# Substitutions in a 74-residue minibinder against S-methyl-5'-thioadenosine phosphorylase

The target was S-methyl-5'-thioadenosine phosphorylase from Discoba, possibly one domain of it.

Target sequence: MAAVDLSAYPRVDLAFIGGTGLSKAEGLENVITVEPFETPFGKPSSPIVIGTINGLTVAFLCRHGLSHSVQPTDVPYRANIFALKSLGANNLVSFGAVGSLQEELAPKHFVVVDQFIDRTKFRQSENTFYDREGLVAHVSFGEPTCKTLSQLVVDSCSRIETIPKTHATGTYVCMEGPCFSSRAESKMYRMWGGSIIGMTCLQEAKLAREAEMAFACVGMVTDYDAWKDEAEPVTVEEVVKILHDNGDNARRVIQEVAKSFTKFESSAHSAMKFSLLKPASSLSDDLKKTYAPILAKYY

Starting minibinder: MEELIEKIFEVLLEMEKEGLYEDELQAFAFRKRFIRLVDRANRAKTDEEREKSREILAKFLESLEAYQERKRNQ

In silico complex, binder last:
């Protein structure tokens, strides 16, 4: 399959996935827009914006597209992660708007995720890259996020005084949608030990592992899920302020993470070394070409 | 109370048609809040709970109409 010549683009050190406003982080210089290109899994959901923050090459991808027309179930998670990996990204931080499942996790709080519970239903193909005939891979996922990268994110958030509170850990319940949680489901997730609930970031964690990317995830709390309705904002102005504050703070986190980022070794960066049932060197020439962005170092 | 719910829905639809939401996240958040307020109203069993729900819906509508008007003037 003919692809855009990616060698003309700077190699990405650190990628971000979230909403359209993330690429407006202050200090972003030398901006290049990479139009959606064909991957083995389709095109990514948006153009990828590449730039430099304090000497670090960063990339931004809008999960829901520039017009925000892609609902969570329809996000091309595999194309998104594969495209970022093809541009050289070995480290990924995802941002997502989330509901809270716990009293102490209030609107405008940031939660750095360290565990996931999968409640998705219609995304089976979007959980793995390794679905071609003859290819079997099993990756470790007991620790879905990179502790080193997550700690960098936690430390960066702690330096941002406009974030009312940062929680260094949390369990992200990923639901399918489009219907919101029933009250019974919301209470059940709380009993399971869920911290926050969203509709998107789990597939990104799974695919980042398979792409050998160190992964961190930030939940930006917007509301209490269905289990608590008496403490909710009652005016549009309150809702807007939460969204604006979260967006502003996410951009500040990106700036701080990029300023503090130094290359590190993570077990995520070699996650595929022992995960294939057969050696990557034994793959057909066609499969080697298809998976080269991830597996070429093992040929 | 049904009248308030219908008016809120009409304003949300007008904002979508007129392109007044800043982005899909805002549109999603406003719709989610509306749905939660409707759920609260539907769960009300006492006169006190119904009156509280009515008060909250009215406050949301007033703030939504103010926001719509502000966006129309930008």
């Amino acid at each position: 399959m003919a692809a855009v010549d990616l060698s003309a683009y700077p190699r990405v050190d650190l990628a971000f996935i979230g909403g359209t406003g993330l690429s407006k982080a202050e200090g972003l210089e030398n901006v290049i827009t990479v139009e959606p290109f064909e991957t083995p899994f389709g095109k990514p959901s948006s153009p990828i914006v590449i730039g430099t923050i304090n000497g670090l090459t960063v990339a931004f991808l809008c999960r829901h597209g520039l017009s925000h027309s892609v609902q969570p179930t329809d996000v091309p998670y595999r194309a998104n992660i594969f495209a970022l990996k093809s541009l050289g990204a070995n480290n990924l931080v995802s941002f997502g708007a989330v509901g809270s499942l716990q009293e102490e996790l209030a609107p405008k709080h940031f939660v750095v995720v360290d565990q996931f519970i999968d409640r998705t239903k219609f995304r089976q193909s979007e959980n793995t890259f390794y679905d071609r005939e003859g290819l079997v891979a099993h990756v470790s996922f007991g620790e879905p996020t990179c502790k080193t990268l997550s700690q960098l994110v936690v430390d960066s958030c702690s330096r941002i005084e406009t974030i009312p509170k940062t929680h260094a850990t949390g369990t992200y319940v990923c639901m399918e949608g489009p219907c919101f949680s029933s009250r019974a489901e919301s209470k059940m997730y709380r009993m399971w030990g869920g911290s926050i609930i969203g509709m998107t970031c789990l597939q990104e964690a799974k695919l980042a592992r398979e792409a050998e990317m160190a992964f961190a995830c930030v939940g930006m709390v917007t509301d209490y899920d269905a289990w608590k309705d008496e403490a909710e904002p009652v005016t549009v102005e309150e809702v807007v302020k939460i969204l604006h504050d979260n967006g502003d703070n996410a951009r500040r986190v990106i700036q701080e993470v990029a300023k503090s980022f130094t290359k590190f070794e993570s077990s995520a960066h070699s996650a595929m070394k022992f995960s294939l049932l057969k050696p990557a060197s034994s793959l057909s020439d066609d499969l080697k070409k298809t998976y080269a962005p991830i597996l070429a170092k093992y040929y | 109370m049904e009248e308030l719910i219908e008016k809120i829905f009409e304003v949300l639809l007008e904002m979508e048609k007129e392109g007044l939401y800043e982005d899909e996240l805002q549109a999603f958040a406003f719709r989610k809040r509306f749905i939660r307020l409707v759920d609260r109203a539907n769960r009300a069993k006492t006169d006190e709970e119904r009156e509280k729900s009515r008060e909250i819906l009215a406050k949301f509508l007033e703030s939504l109409e103010a926001y719509q008007e502000r966006k129309r003037n930008q």

Every structure and every binding outcome below was computed by a predictive model; none was measured.

## Trial 1: Arg33His

Arg33 sat in the binder's second helix. In the starting design, the first incumbent, it formed a salt bridge with the target's Glu232 and a hydrogen bond to the backbone of the target's Pro233. The substitution put a smaller, more weakly basic ring there.

The substitution was predicted to be neutral, and the incumbent stayed as it was. His33 made a hydrogen bond to Glu232 and rested against Pro233 and Val239 of the target. Keeping a polar link to Glu232 while adding nonpolar contact may have offset the lost salt bridge.

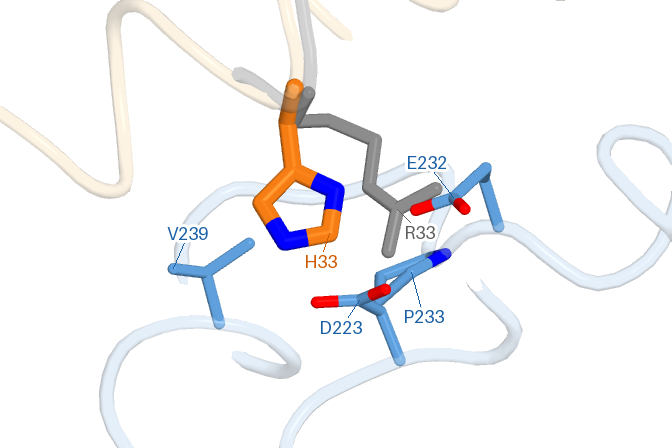
Arg33His beside target residues Asp223, Glu232, Pro233 and Val239, with the old side chain gray, the new one orange and the target blue. Here and below, any dashes link polar atoms that lie close in one sampled model; only those that persist from model to model count as bonds in the text.

## Trial 2: Phe60Leu + Tyr67Asn

Both residues lay on the binder's third helix. Phe60 packed against the target's Thr235 and Val236, and Tyr67 against its Val236 and Val240. Phe60Leu replaced an aromatic ring with a smaller aliphatic chain; Tyr67Asn replaced one with a short polar amide.

Predicted affinity was far lower, and the incumbent was kept. Neither new side chain was placed with confidence, so there were no reliable new contacts to read. Both substitutions removed aromatic surface from around Val236, a plausible cause, but the trial could not say which one mattered more.

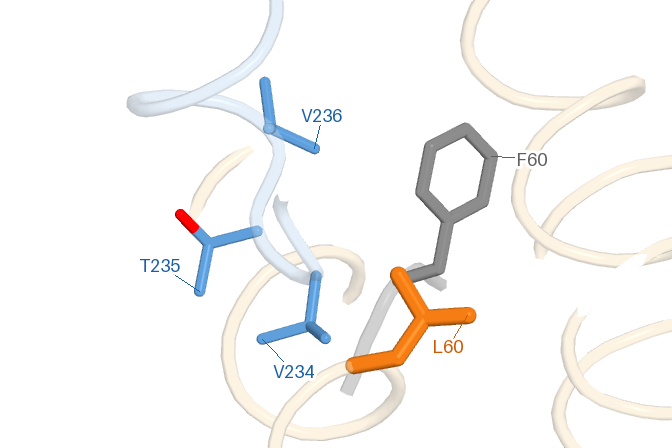
Phe60Leu beside target residues Val234, Thr235 and Val236.

## Trial 3: Ile35Leu

Ile35, on the second helix, packed against the target's Phe180. Leucine has the same number of carbons, branched at a different point.

By the score, the variant was neither superior nor inferior, and Ile35 remained in the incumbent. Leu35 kept no lasting contact with the target. Since losing the touch on Phe180 cost nothing noticeable, that contact probably contributed little to the predicted binding.

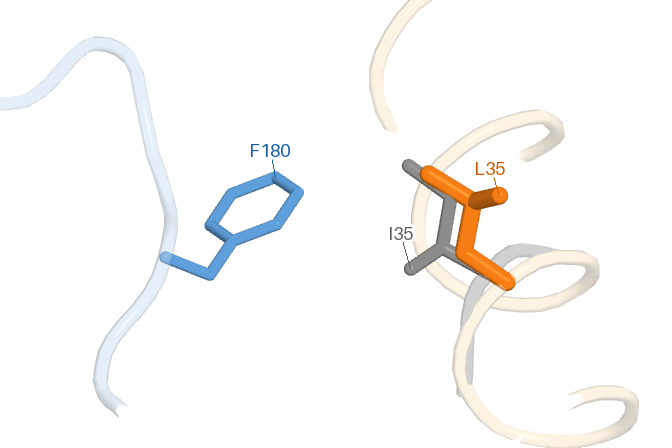
Ile35Leu beside target residue Phe180.

## Trial 4: Phe30Leu

Phe30, also on the second helix, packed against three target valines: Val236, Val239 and Val240. The substitution kept the position nonpolar but gave up the ring.

The predicted effect was close to nil, so the incumbent did not change. Leu30 still covered Val236 and Val239 but lost Val240, while the binder's Glu22 gained packing against the target's His244. A smaller greasy side chain was apparently enough at this position.

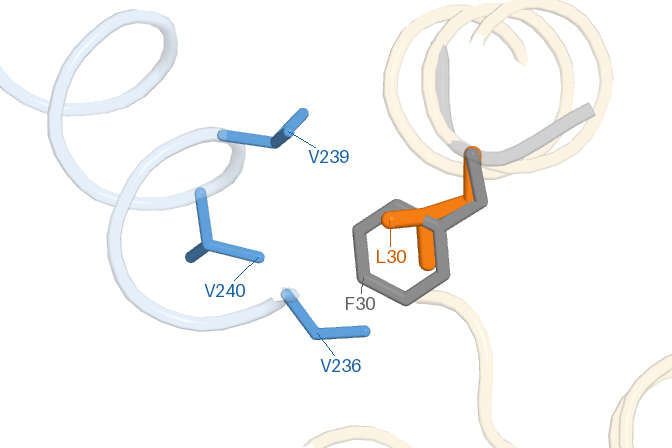
Phe30Leu beside target residues Val236, Val239 and Val240.

## Trial 5: Ala29Met + Ile56Phe

Ala29, on the second helix, touched the target's Leu243 with its single methyl group. Ile56, on the third helix, packed against the target's Val234. Both substitutions introduced larger nonpolar side chains.

This variant was predicted to bind more tightly, by a plain margin, and became the new incumbent. Met29 reached Thr222 as well as Leu243, and Phe56 stayed on Val234. The binder's Arg36 lost a hydrogen bond to the backbone of Asp225. Added nonpolar contact probably outweighed that loss, though the shares of Met29 and Phe56 could not be separated.

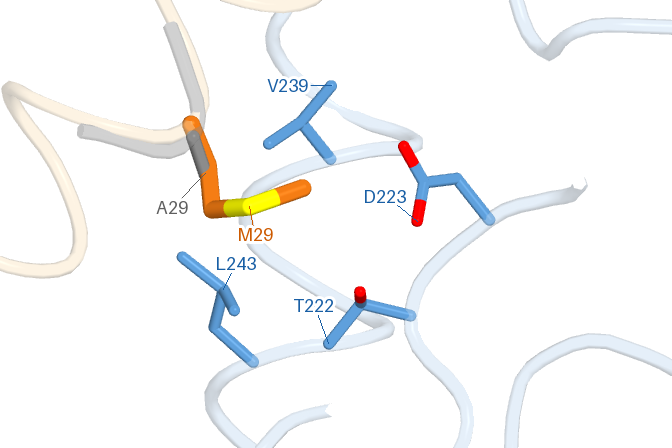
Ala29Met beside target residues Thr222, Asp223, Val239 and Leu243.

## Trial 6: Arg36Glu + Leu64Trp

In the incumbent, now carrying Met29 and Phe56, Arg36 on the second helix formed salt bridges with the target's Asp225 and Glu232, and a hydrogen bond to the backbone of its Tyr224. Leu64, on the third helix, packed against Val236. One substitution reversed a charge; the other exchanged a medium-sized side chain for a very large one.

The pair was predicted to be strongly deleterious, and the incumbent stood. Neither replacement was confidently placed. Glu36 would have set a negative charge near acidic target residues, which may have contributed, but the effect of Trp64 could not be told apart from it.

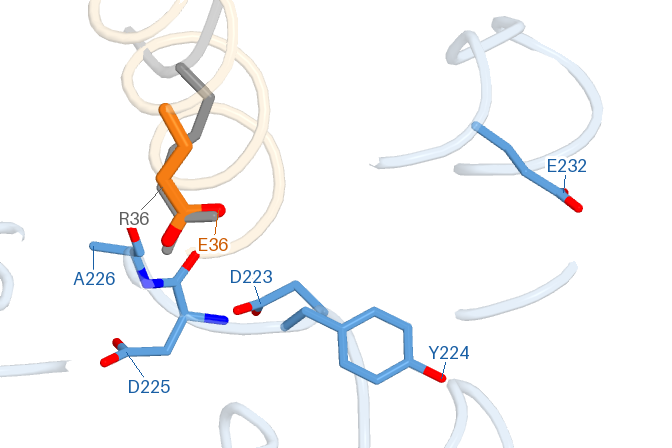
Arg36Glu beside target residues Asp223, Tyr224, Asp225, Ala226 and Glu232.

## Trial 7: Ser63Tyr

Ser63, a small residue on the third helix, packed against the target's Thr235 and made a hydrogen bond to the backbone of its Val236. Tyrosine kept a hydroxyl group but placed it at the end of a bulky ring.

The variant was predicted to bind much more weakly and was not carried forward. Tyr63 packed against Thr235 and Val236, but the hydrogen bond was gone. Nearby, Phe56 moved from Val234 to Pro233, Lys59 left Val234, and Arg33 lost its bond to the backbone of Pro233. The ring was probably too large for a place that suited serine.

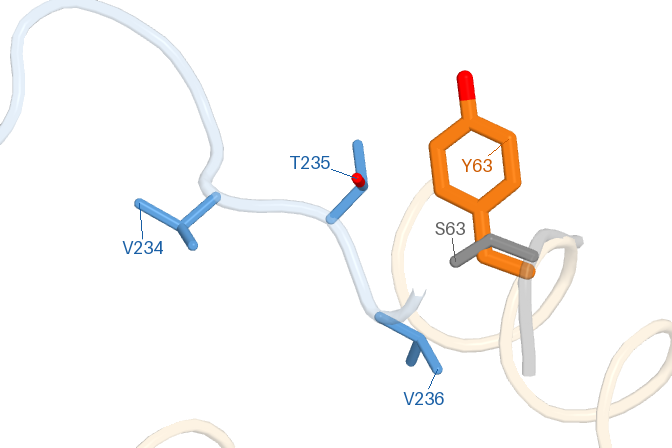
Ser63Tyr beside target residues Val234, Thr235 and Val236.

## Trial 8: Glu22Asp + Arg70Pro

Glu22, in a binder loop, made a hydrogen bond to the target's His244. Arg70, towards the end of the third helix, formed a salt bridge with the target's Glu237. The first substitution shortened an acidic side chain; the second replaced a charged one with proline.

By the score, the double variant was far inferior, leaving the incumbent in place. Asp22 retained the bond to His244, whereas Pro70 had no stable contact with the target. The lost salt bridge with Glu237 is a likely contributor, but the two substitutions were never tested apart.

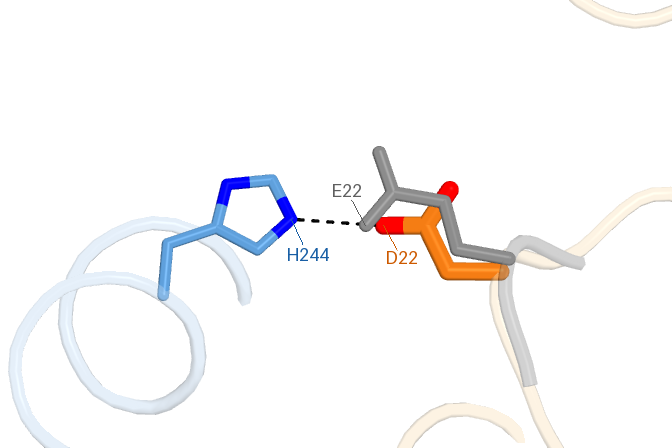
Glu22Asp beside target residue His244.

## Trial 9: Phe60Trp

Phe60 was packed against the target's Val236 in the incumbent. Tryptophan kept the position aromatic and enlarged it.

Predicted affinity was plainly higher, and Trp60 joined Met29 and Phe56 in the new incumbent. Trp60 spread over Val234, Thr235, Val236 and Val239. Around it, Arg33 gained a salt bridge with Glu230, Arg40 gained a hydrogen bond to that residue's backbone, and Phe56 shifted from Val234 to Glu230. Arg33 and Arg36 each gave up a backbone hydrogen bond, to Pro233 and Tyr224 respectively. The wider aromatic surface probably explains much of the gain.

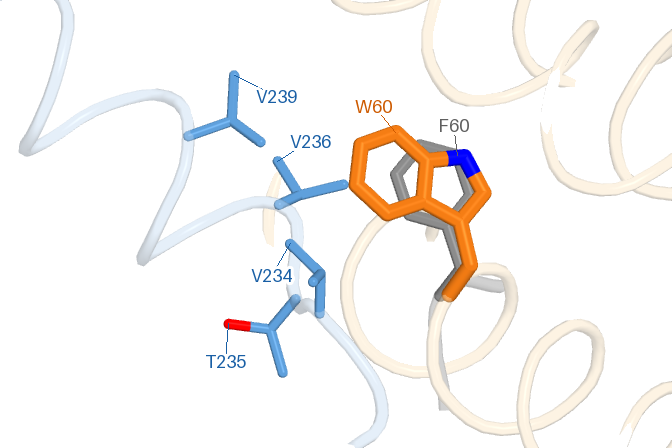
Phe60Trp beside target residues Val234, Thr235, Val236 and Val239.

## Trial 10: Arg33Met

With Trp60 in place, Arg33 formed a salt bridge with the target's Glu230, a hydrogen bond to the backbone of Thr222, and packing against Val239. Methionine offered a long side chain without charge.

The predicted effect was negative, and Arg33 was retained. Met33 packed against Asp223 and Pro233. Arg36 and Arg40 picked up new polar contacts, including a salt bridge from Arg40 to Glu232, but Phe56 lost its touch on Glu230 and Ala231. An uncharged side chain could not pair with the target's acidic residues, which probably explains the drop.

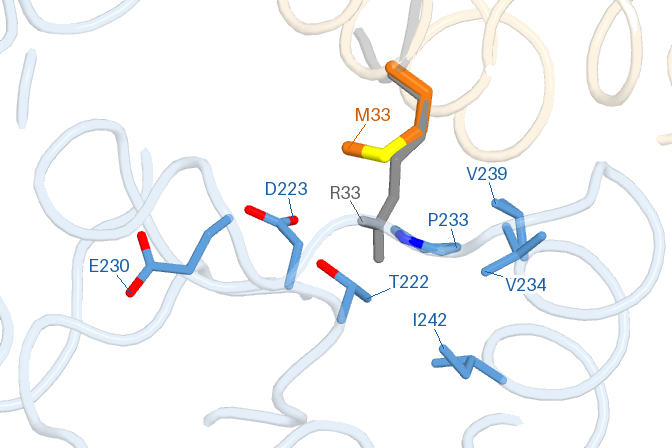
Arg33Met beside target residues Thr222, Asp223, Glu230, Pro233, Val234, Val239 and Ile242.

## Trial 11: Lys59Glu

Lys59, on the third helix, packed against the target's Pro233 and Thr235. The substitution reversed its charge.

The variant was predicted to bind more weakly, so Lys59 stayed. Glu59 still found packing, against Val234 and Thr235. Arg33, however, lost its salt bridge with Glu230, its bond to the backbone of Thr222 and its contact with Val239, gaining only a bond to the backbone of Pro233. A negative charge was probably unwelcome near the target's Glu230 and Glu232.

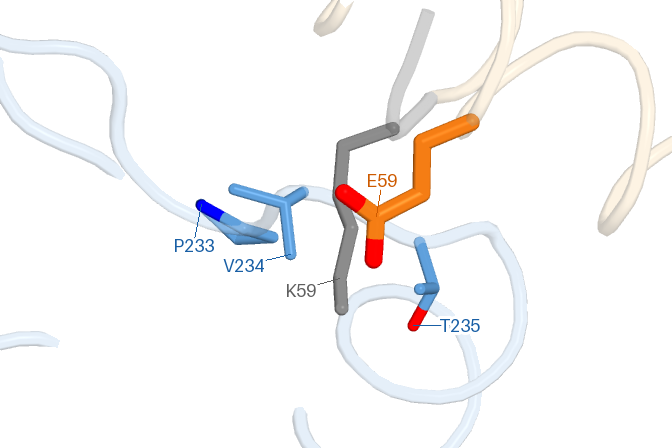
Lys59Glu beside target residues Pro233, Val234 and Thr235.

## Trial 12: Glu22Lys + Tyr67Ile

Glu22 made a hydrogen bond to the target's His244 and packed against it. Tyr67 packed against Val236 and Val240. The pair reversed a charge in the loop and replaced an aromatic ring on the third helix with a branched aliphatic chain.

Predicted affinity fell sharply, and neither substitution was kept. Lys22 had only marginal contact with His244. Ile67 held Val236 and touched Glu237 but lost Val240. Both sites had weaker or narrower contact, a reasonable explanation that does not apportion the damage.

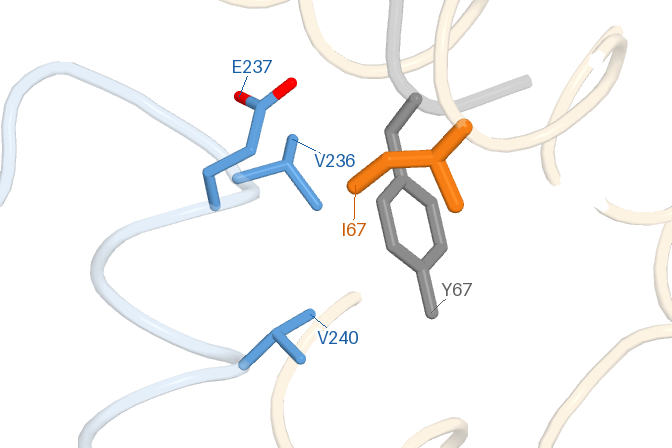
Tyr67Ile beside target residues Val236, Glu237 and Val240.

## Trial 13: Lys32Leu + Arg36Trp

Lys32, on the second helix, packed against the target's Phe180 and formed a salt bridge with its Asp223. Arg36 formed a salt bridge with Asp225, bonded to that residue's backbone and packed against Ala226. Both positive charges were exchanged for nonpolar groups.

The double variant was predicted to be deleterious, and the incumbent remained. Leu32 kept Phe180, while Trp36 packed against Asp223, Asp225 and Ala226. Contact therefore persisted, but both salt bridges disappeared, which probably hurt beside these acidic residues. The share of each substitution stayed unknown.

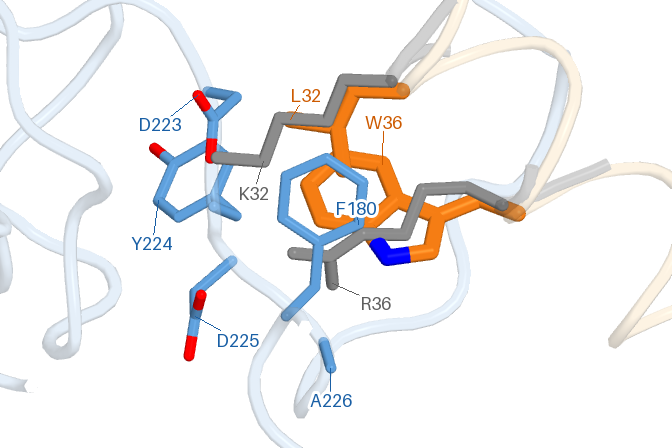
Arg36Trp and Lys32Leu beside target residues Phe180, Asp223, Tyr224, Asp225 and Ala226.

## Trial 14: Lys32Glu + Arg33His

Lys32 held the same contacts with Phe180 and Asp223, and Arg33 those with Glu230, Thr222 and Val239. One substitution reversed a charge; the other was Arg33His again, now beside Trp60.

By the score, this variant was far inferior, and it was set aside. Glu32 still packed against Phe180 but now faced Asp223 with a like charge. His33 packed against Val234 and Val239 without the former polar links. Less positive charge near the target's acids is the likely reason, although the contribution of each substitution was not isolated.

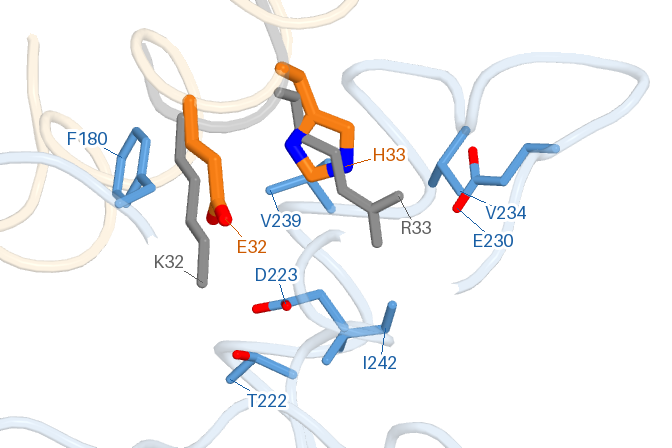
Arg33His and Lys32Glu beside target residues Phe180, Thr222, Asp223, Glu230, Val234, Val239 and Ile242.

## Trial 15: Glu55Tyr

Glu55, on the third helix, packed against the target's Pro233. Tyrosine replaced its charge with an aromatic ring.

The predicted effect was neutral, so Glu55 was retained. Tyr55 packed against the same proline, and the unchanged contact fits the unchanged outcome.

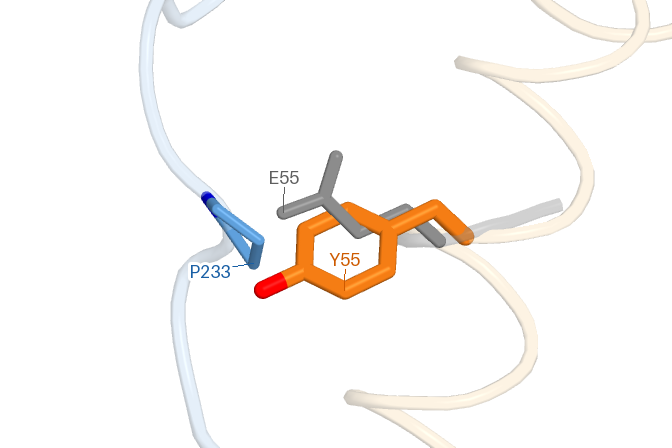
Glu55Tyr beside target residue Pro233.

## The final design

The best design was the incumbent from the Phe60Trp trial, carrying Ala29Met, Ile56Phe and Phe60Trp. Its predicted affinity was far higher than that of the starting design, and its modelled interface was confident.

Final sequence: MEELIEKIFEVLLEMEKEGLYEDELQAFMFRKRFIRLVDRANRAKTDEEREKSREFLAKWLESLEAYQERKRNQ

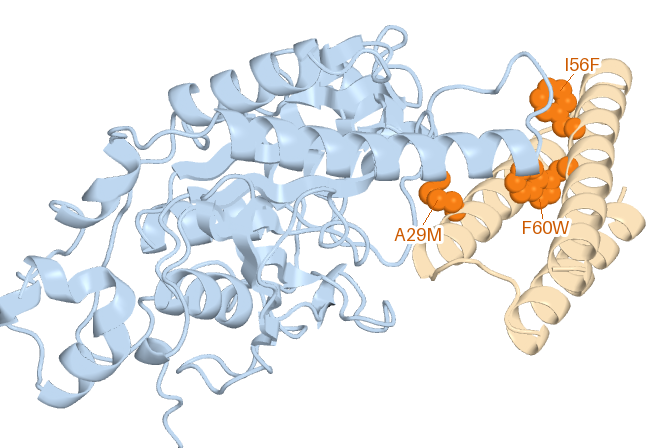
The whole final complex, with the target pale blue, the binder pale orange and the side chains that differ from the start shown as orange spheres.

## What this target wants from a binder

The predictions favor a broad nonpolar surface against the target's Val234 to Val240 stretch. Position 60 carries much of it and favors a large aromatic, with tryptophan ahead of phenylalanine. Position 67 appears to favor tyrosine, though both replacements were tested alongside other changes. Position 30 needs only a nonpolar side chain, as leucine matched phenylalanine. Larger nonpolar groups at 29 and 56 helped as a pair.

Size has limits. Position 63 favors small serine, which bonds to the backbone of Val236; tyrosine there was costly.

The target's acidic loop, including Asp223, Asp225, Glu230 and Glu232, favors positive charge on the binder. Arginine at 33 is preferred to methionine beside Trp60, while histidine was neutral only in the starting design. Lysine at 59 is preferred to glutamate. Positions 32 and 36 also seem to want their positive charges, but they were tested only in combinations. The same doubt covers Glu22 facing His244 and Arg70 facing Glu237. Positions 35 and 55 tolerated the single changes tried.

The predictions therefore advise against acidic side chains facing the acidic loop, against shrinking the aromatic at 60, and against bulk at 63.